# Fitting a helical minibinder to a Phaeodactylibacter transposase family protein

This site on a Phaeodactylibacter transposase family protein mixes greasy side chains with polar groups and exposed backbone. A binder has to cover the greasy parts without leaving the polar ones stripped of water and short of partners.

Target sequence: MDYRTITSKRQFKDATSYNKADFLKLLKDYEDTYFDKYGKSYEKYIEENVLEIPKLKTLGDALFFVLFKLKNDMIWGSFGLVFNMSESAAHRNFELFLSLLEETLDKKK

Starting binder, 76 residues: SSEERDEEYYKEVQDIADEIDELEKETDDEEIKKLLRQWRKLFRRMLASKKANTGLFQLLKEEFKKRLDELIKRKQ

Predicted starting complex, target first:
């Protein structure tokens, strides 16, 4: 599922609890938190270190993925299905990218 | 009315689950059948939910159709 193709305000808010403008503001902070922590962008890390393109290609994809799980509380199997990954991959990715979101929100305090 | 919108929502979710039932009868491909069963389970959980979520349903329906189309094309 690609958040960039979602043009309906209703659909975007039902998926994430955010309107797209507020999502993009949070995404900027999320990207800054990642860069502050690792010294390079997530996309550059993937380009340099990953043999296969991951399902979550950008931090925008990762943030949308996390917010989707938080809003909709799908069982892990269904959540993985929606994002075209295994249940175990969905669980690992969620823990990783939820941690980054928590760090991002703590910095804004 | 919100009752009419909820009734239409659940009818639409039921319709996609019924469509998946028919699609499963039309194929012998086990990989396609597996995808159909996984998505039918997801939509049936939405039917059991007391909370209509029209925006989410439209996104999931779109994603299902995309994934099914891609799988069918890959096998041609």

Nothing here is measured in a lab: the structures are computed, and each effect is judged from the predicted interface. Each step mutates the working design, the best so far. Residues belong to the binder unless labelled as the target's.

## Helix 3 and its neighbours

Step 1 combines L56H and R67E in helix 3. Leu56 rests against target Phe68 and Asn72, while Arg67 hydrogen-bonds to target Asn84 and the backbone of target Leu81. Predicted binding moves sharply downward. The binder cannot be placed reliably, so contacts offer no explanation.

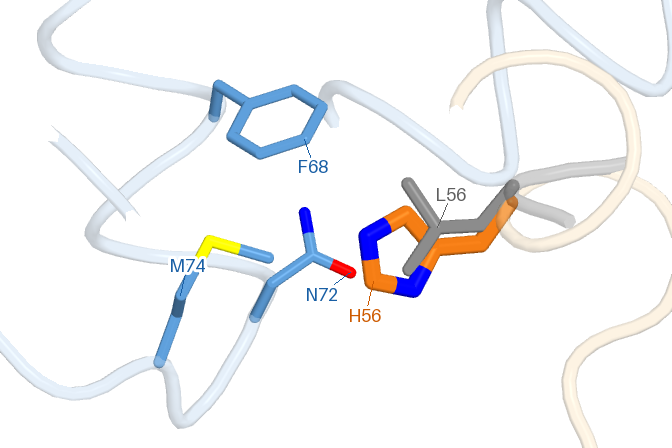
L56H beside target Phe68, Asn72 and Met74, with the old side chain gray, the new one orange and target residues blue. In every panel, a dashed line is a polar contact in that particular model; only those that persist from model to model count as bonds in the text.

Step 2 pairs L42Y, where helix 2 meets target Ser78, with L56I, facing target Phe68 and Asn72. The thing to know is that this greatly weakens the modelled interaction. Tyr42 adds target Val82 and Ile56 adds target Asp14 and Ala15, but Asn53 and Gly55 lose target Asp14. The new shapes may shift how the binder sits.

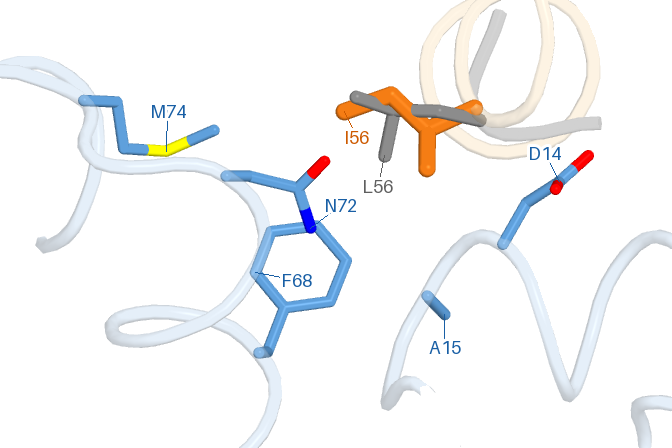
L56I beside target Asp14, Ala15, Phe68 and Asn72.

Step 3 makes N53K, in the loop touching target Asp14, and R67I, replacing the arginine bonded to target Leu81 and Asn84. The changes greatly decrease predicted affinity. Lys53 only grazes target Asn72 and Asp73, and Ile67 target Leu81, so either loosened site could be responsible.

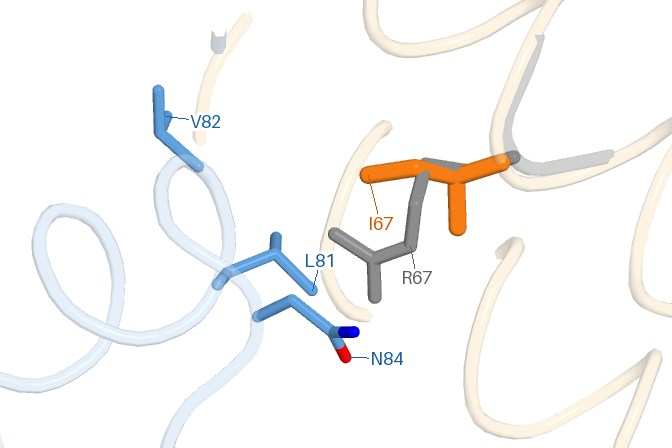
R67I beside target Leu81, Val82 and Asn84.

Step 4 tries M46R and R67Q. Met46 has no lasting target contact, whereas Arg67 bonds to target Leu81 and Asn84. The binder likely ranks alongside the working design, which stays. Arg46 brushes target Met74, Gln67 keeps the backbone bond, and Thr54 gains a bond to target Arg10. Glutamine may cover part of arginine's job.

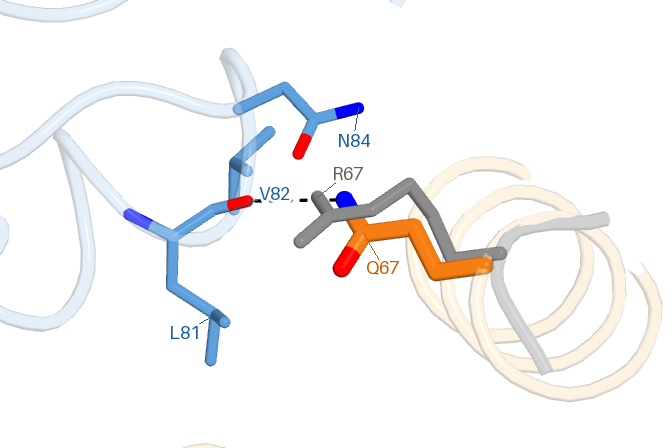
R67Q beside target Leu81, Val82 and Asn84.

## Helix 2 and the surface around target Leu81

Step 5 combines Q38L and W39I. Both original residues touch target Leu81, and Trp39 also reaches target Val82. Per the model, binding moves far downward. Leu38 keeps its contact, but Ile39 hardly reaches target Leu81. Losing the broad ring plausibly outweighs packing gained elsewhere, though neither mutation is isolated.

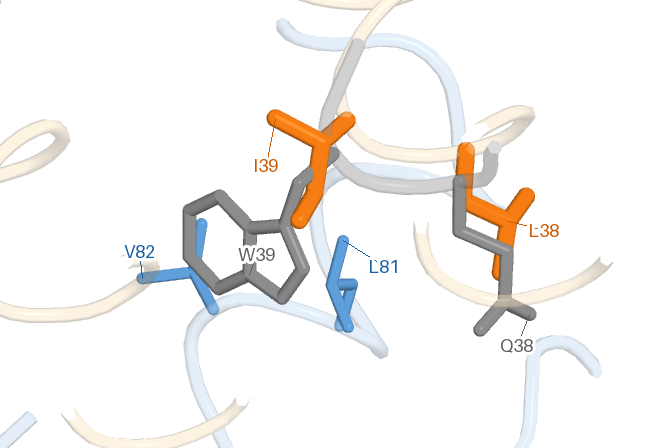
Q38L and W39I beside target Leu81 and Val82.

Step 6 makes R45E, reversing the charge of a residue lying against target Ile75. This mutation strengthens the predicted interaction and enters the working design. Glu45 keeps that contact and hydrogen-bonds to target Ser78 and the backbone of target Ile75. The likely reason is that a carboxylate can accept bonds from a hydroxyl and a backbone NH, which arginine's side chain cannot.

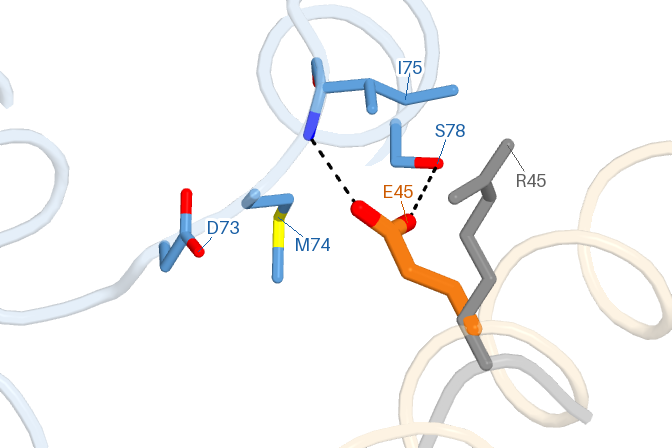
R45E beside target Asp73, Met74, Ile75 and Ser78.

Step 7, R67M, replaces the arginine bonded to target Leu81 and Asn84. The change leaves predicted affinity about the same and is not kept. Met67 only skims target Leu81, Val82 and Asn84, suggesting that these hydrogen bonds are dispensable when the replacement is flexible and uncharged.

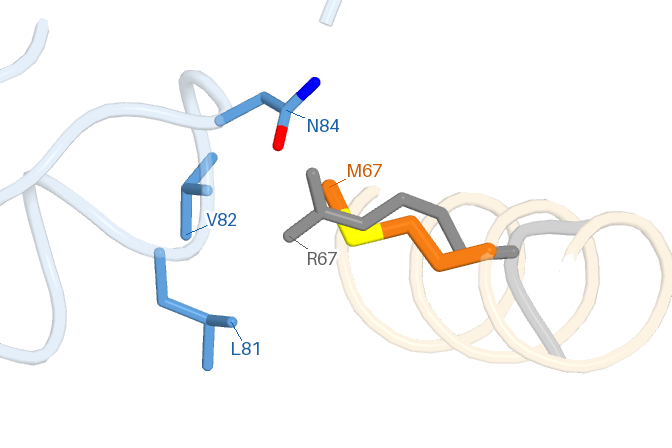
R67M beside target Leu81, Val82 and Asn84.

Step 8 makes L42E, at a leucine now nestled against target Met74, Ser78 and Leu81. The binder likely ranks far below the working design. Glu42 bonds to target Ser78 but gives up the hydrophobic packing, and that bond probably cannot repay the cost of partly burying a charge.

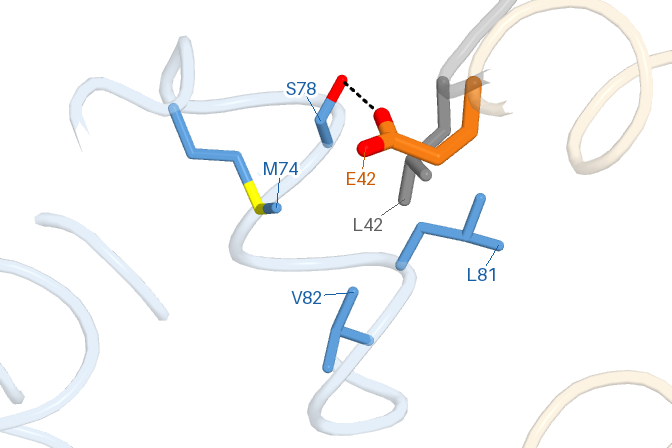
L42E beside target Met74, Ser78, Leu81 and Val82.

## The patches at target Phe68, Ile6 and Leu81

Step 9, L56Q, changes the leucine on target Phe68 and Asn72. Modelled binding moves neither up nor down, so Leu56 stays. Gln56 keeps both contacts and bonds to target Asn72, while Asn53 loses its own bond to that residue, perhaps an even trade.

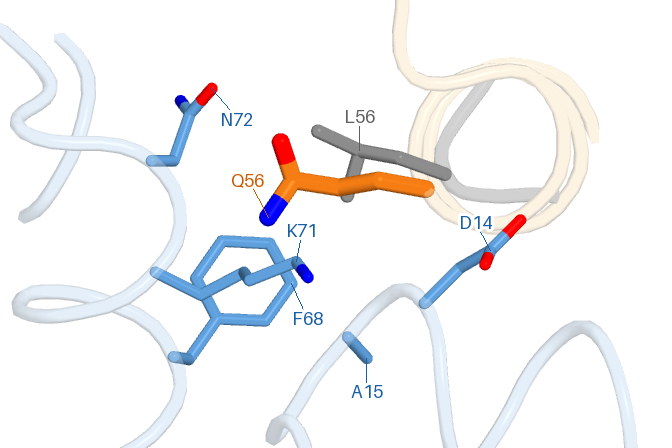
L56Q beside target Phe68, Lys71 and Asn72.

Step 10 tests R67E alone, replacing the hydrogen-bond donor to target Leu81 and Asn84. The point to retain is that it weakens the predicted interaction. Glu67 makes only glancing contact there, probably because a carboxylate cannot donate to a backbone carbonyl and is repelled by it.

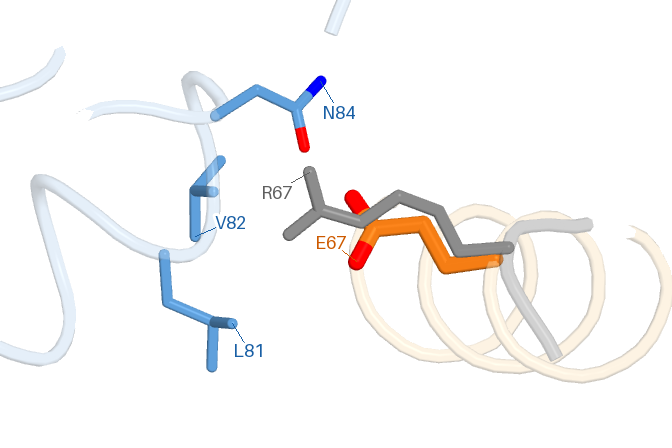
R67E beside target Leu81, Val82 and Asn84.

Step 11 combines E45A and L59I. Glu45 bonds to target Ile75 and Ser78, and Leu59 sits against target Ile6 and Gln11. The pair sharply decreases computed affinity. Ile59 keeps its partners and adds target Met1, but Ala45 has no stable contact and Leu42 loses packing. The missing glutamate is the likelier cause, though unproven.

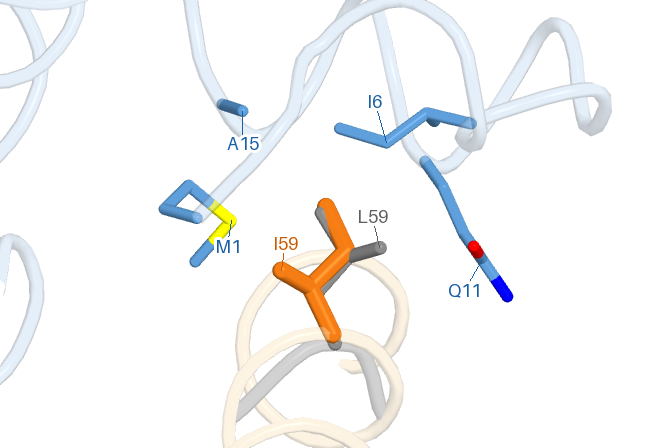
L59I beside target Met1, Ile6, Gln11 and Ala15.

Step 12 pairs W39I with K41W. Trp39 covers target Leu81, while Lys41 has no regular partner. The binder is predicted to rank below the working design. Ile39 scarcely meets target Leu81, and Trp41 only brushes target Ile75 and Ser78. The relocated ring apparently cannot replace the original.

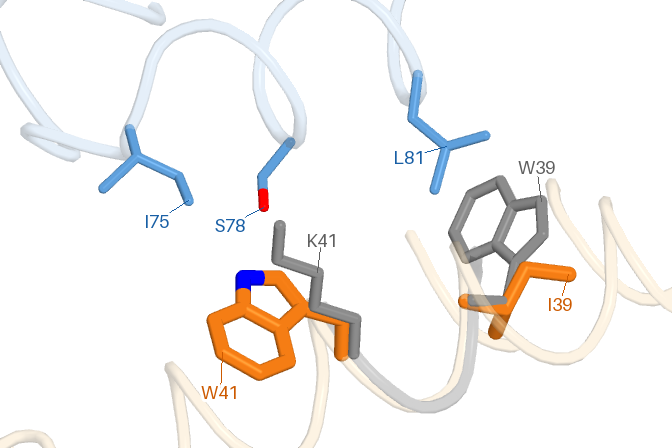
W39I and K41W beside target Ile75, Ser78 and Leu81.

Step 13, R67F, puts a ring where arginine bonds to target Leu81 and Asn84. Per the model, binding falls steeply. Phe67 finds no consistent contact, and Asn53 and Gln58 lose their bonds to the target. Since methionine is tolerated, rigid bulk seems a better explanation than the loss of arginine's bonds.

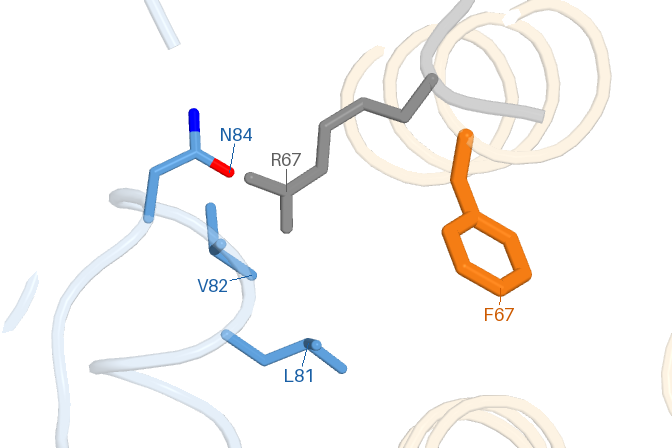
R67F beside target Leu81, Val82 and Asn84.

Step 14, L56V, shortens the residue on target Phe68 and Asn72. It leaves the modelled interaction essentially alone and is not carried forward. Val56 holds both partners and adds target Asp14 and Ala15, as isoleucine does in step 2. That hints that tyrosine at position 42 is the larger problem there.

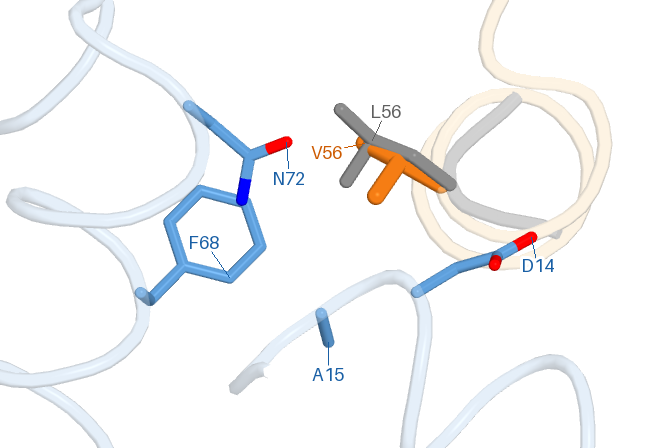
L56V beside target Asp14, Ala15, Phe68 and Asn72.

## The polar side chains of helices 2 and 3

Step 15 makes Q38R and E63K, at residues touching target Leu81 and Met1 respectively. Together they greatly decrease expected affinity. Arg38 keeps its contact, Lys63 merely grazes target Met1, Val82 and Asn84, and Arg67 loses its packing against target Asn84. Added positive charge may disturb this region, but the mutations cannot be separated.

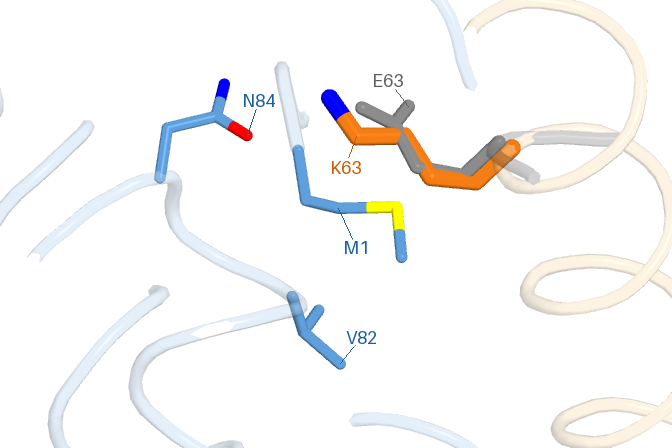
E63K beside target Met1, Val82 and Asn84.

Step 16 combines E45V and R67Q. Glu45 bonds to target Ile75 and Ser78, and Arg67 to target Leu81 and Asn84. The binder likely ranks far below the working design. Gln67 retains the backbone bond, while Val45 falls out of contact. As in step 11, losing the carboxylate is the probable cost.

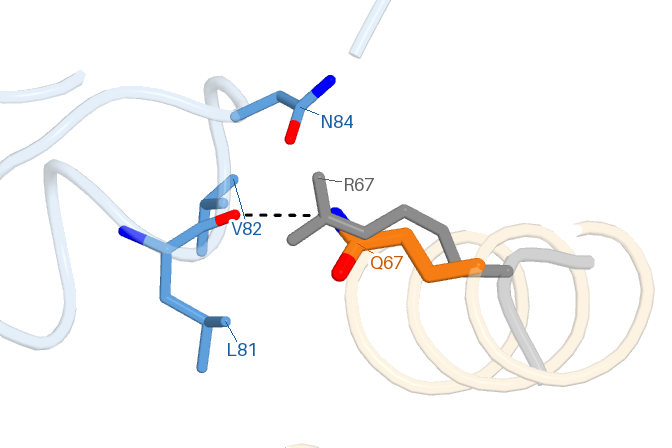
R67Q beside target Leu81, Val82 and Asn84.

Step 17 pairs L56F, facing target Phe68 and Asn72, with E63R, facing target Met1. Computed binding moves far downward. No dependable bound arrangement emerges, so the contacts cannot tell us whether bulk, charge or both are responsible.

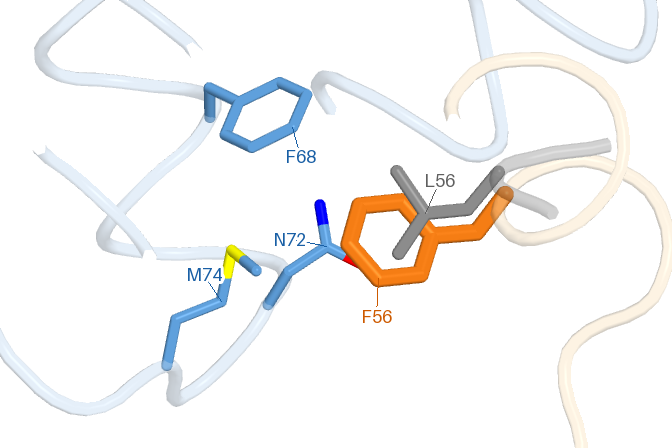
L56F beside target Phe68, Asn72 and Met74.

Step 18 combines Q58E and R67Q. Gln58 hydrogen-bonds to target Gln11, and Arg67 to target Leu81 and Asn84. The pair strengthens the predicted interaction, and both mutations join the working design. Glu58 and Gln67 keep those bonding partners, while Leu59 gains target Met1 and Leu42 loses target Leu81. A charged acceptor may suit target Gln11 better, but such similar contacts do not clearly explain the gain, and neither mutation is tested alone.

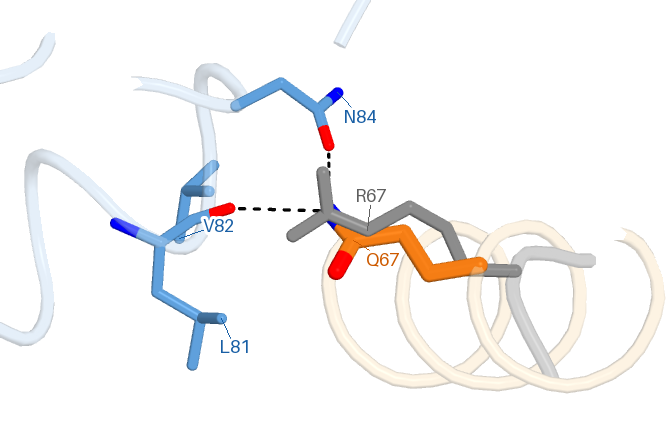
R67Q beside target Leu81, Val82 and Asn84.

## The whole interface

The best design overall carries R45E, Q58E and R67Q. Its interface is confidently modelled, and it is predicted to bind far better than the start.

Final sequence: SSEERDEEYYKEVQDIADEIDELEKETDDEEIKKLLRQWRKLFREMLASKKANTGLFELLKEEFKKQLDELIKRKQ

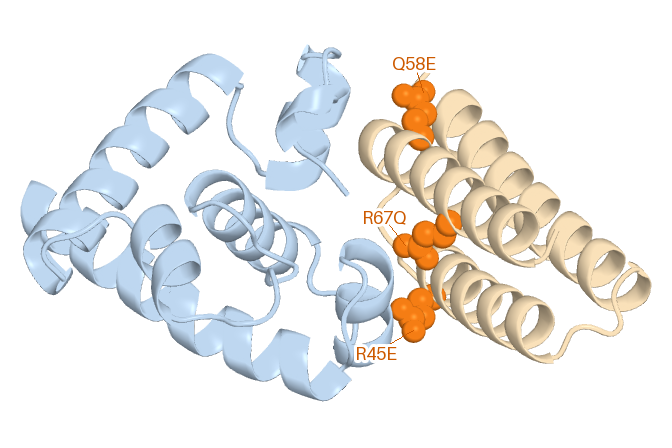
The final complex, with the target pale blue, the binder pale orange and the side chains changed by R45E, Q58E and R67Q as orange spheres.

The predictions favor a hydrophobic centre: Trp39 against target Leu81, Leu42 against target Met74 and Ser78, Leu59 against target Met1 and Ile6, and Leu60 against target Met74 and Val82. Position 56, facing target Phe68 and Asn72, accepts leucine, valine or glutamine.

Around that centre they favor matched polar groups, most clearly Glu45 as an acceptor near target Ile75 and Ser78. Glu58 and Gln67 do well together, while Asn53 and the Gly55 backbone hold target Asp14. Position 67 also tolerates flexible arginine or methionine.

Single mutations argue against glutamate at 42 or 67 and phenylalanine at 67. With less certainty, paired mutations argue against shrinking Trp39, removing the carboxylate at 45, rings at 42 or 56, and positive charge at 63.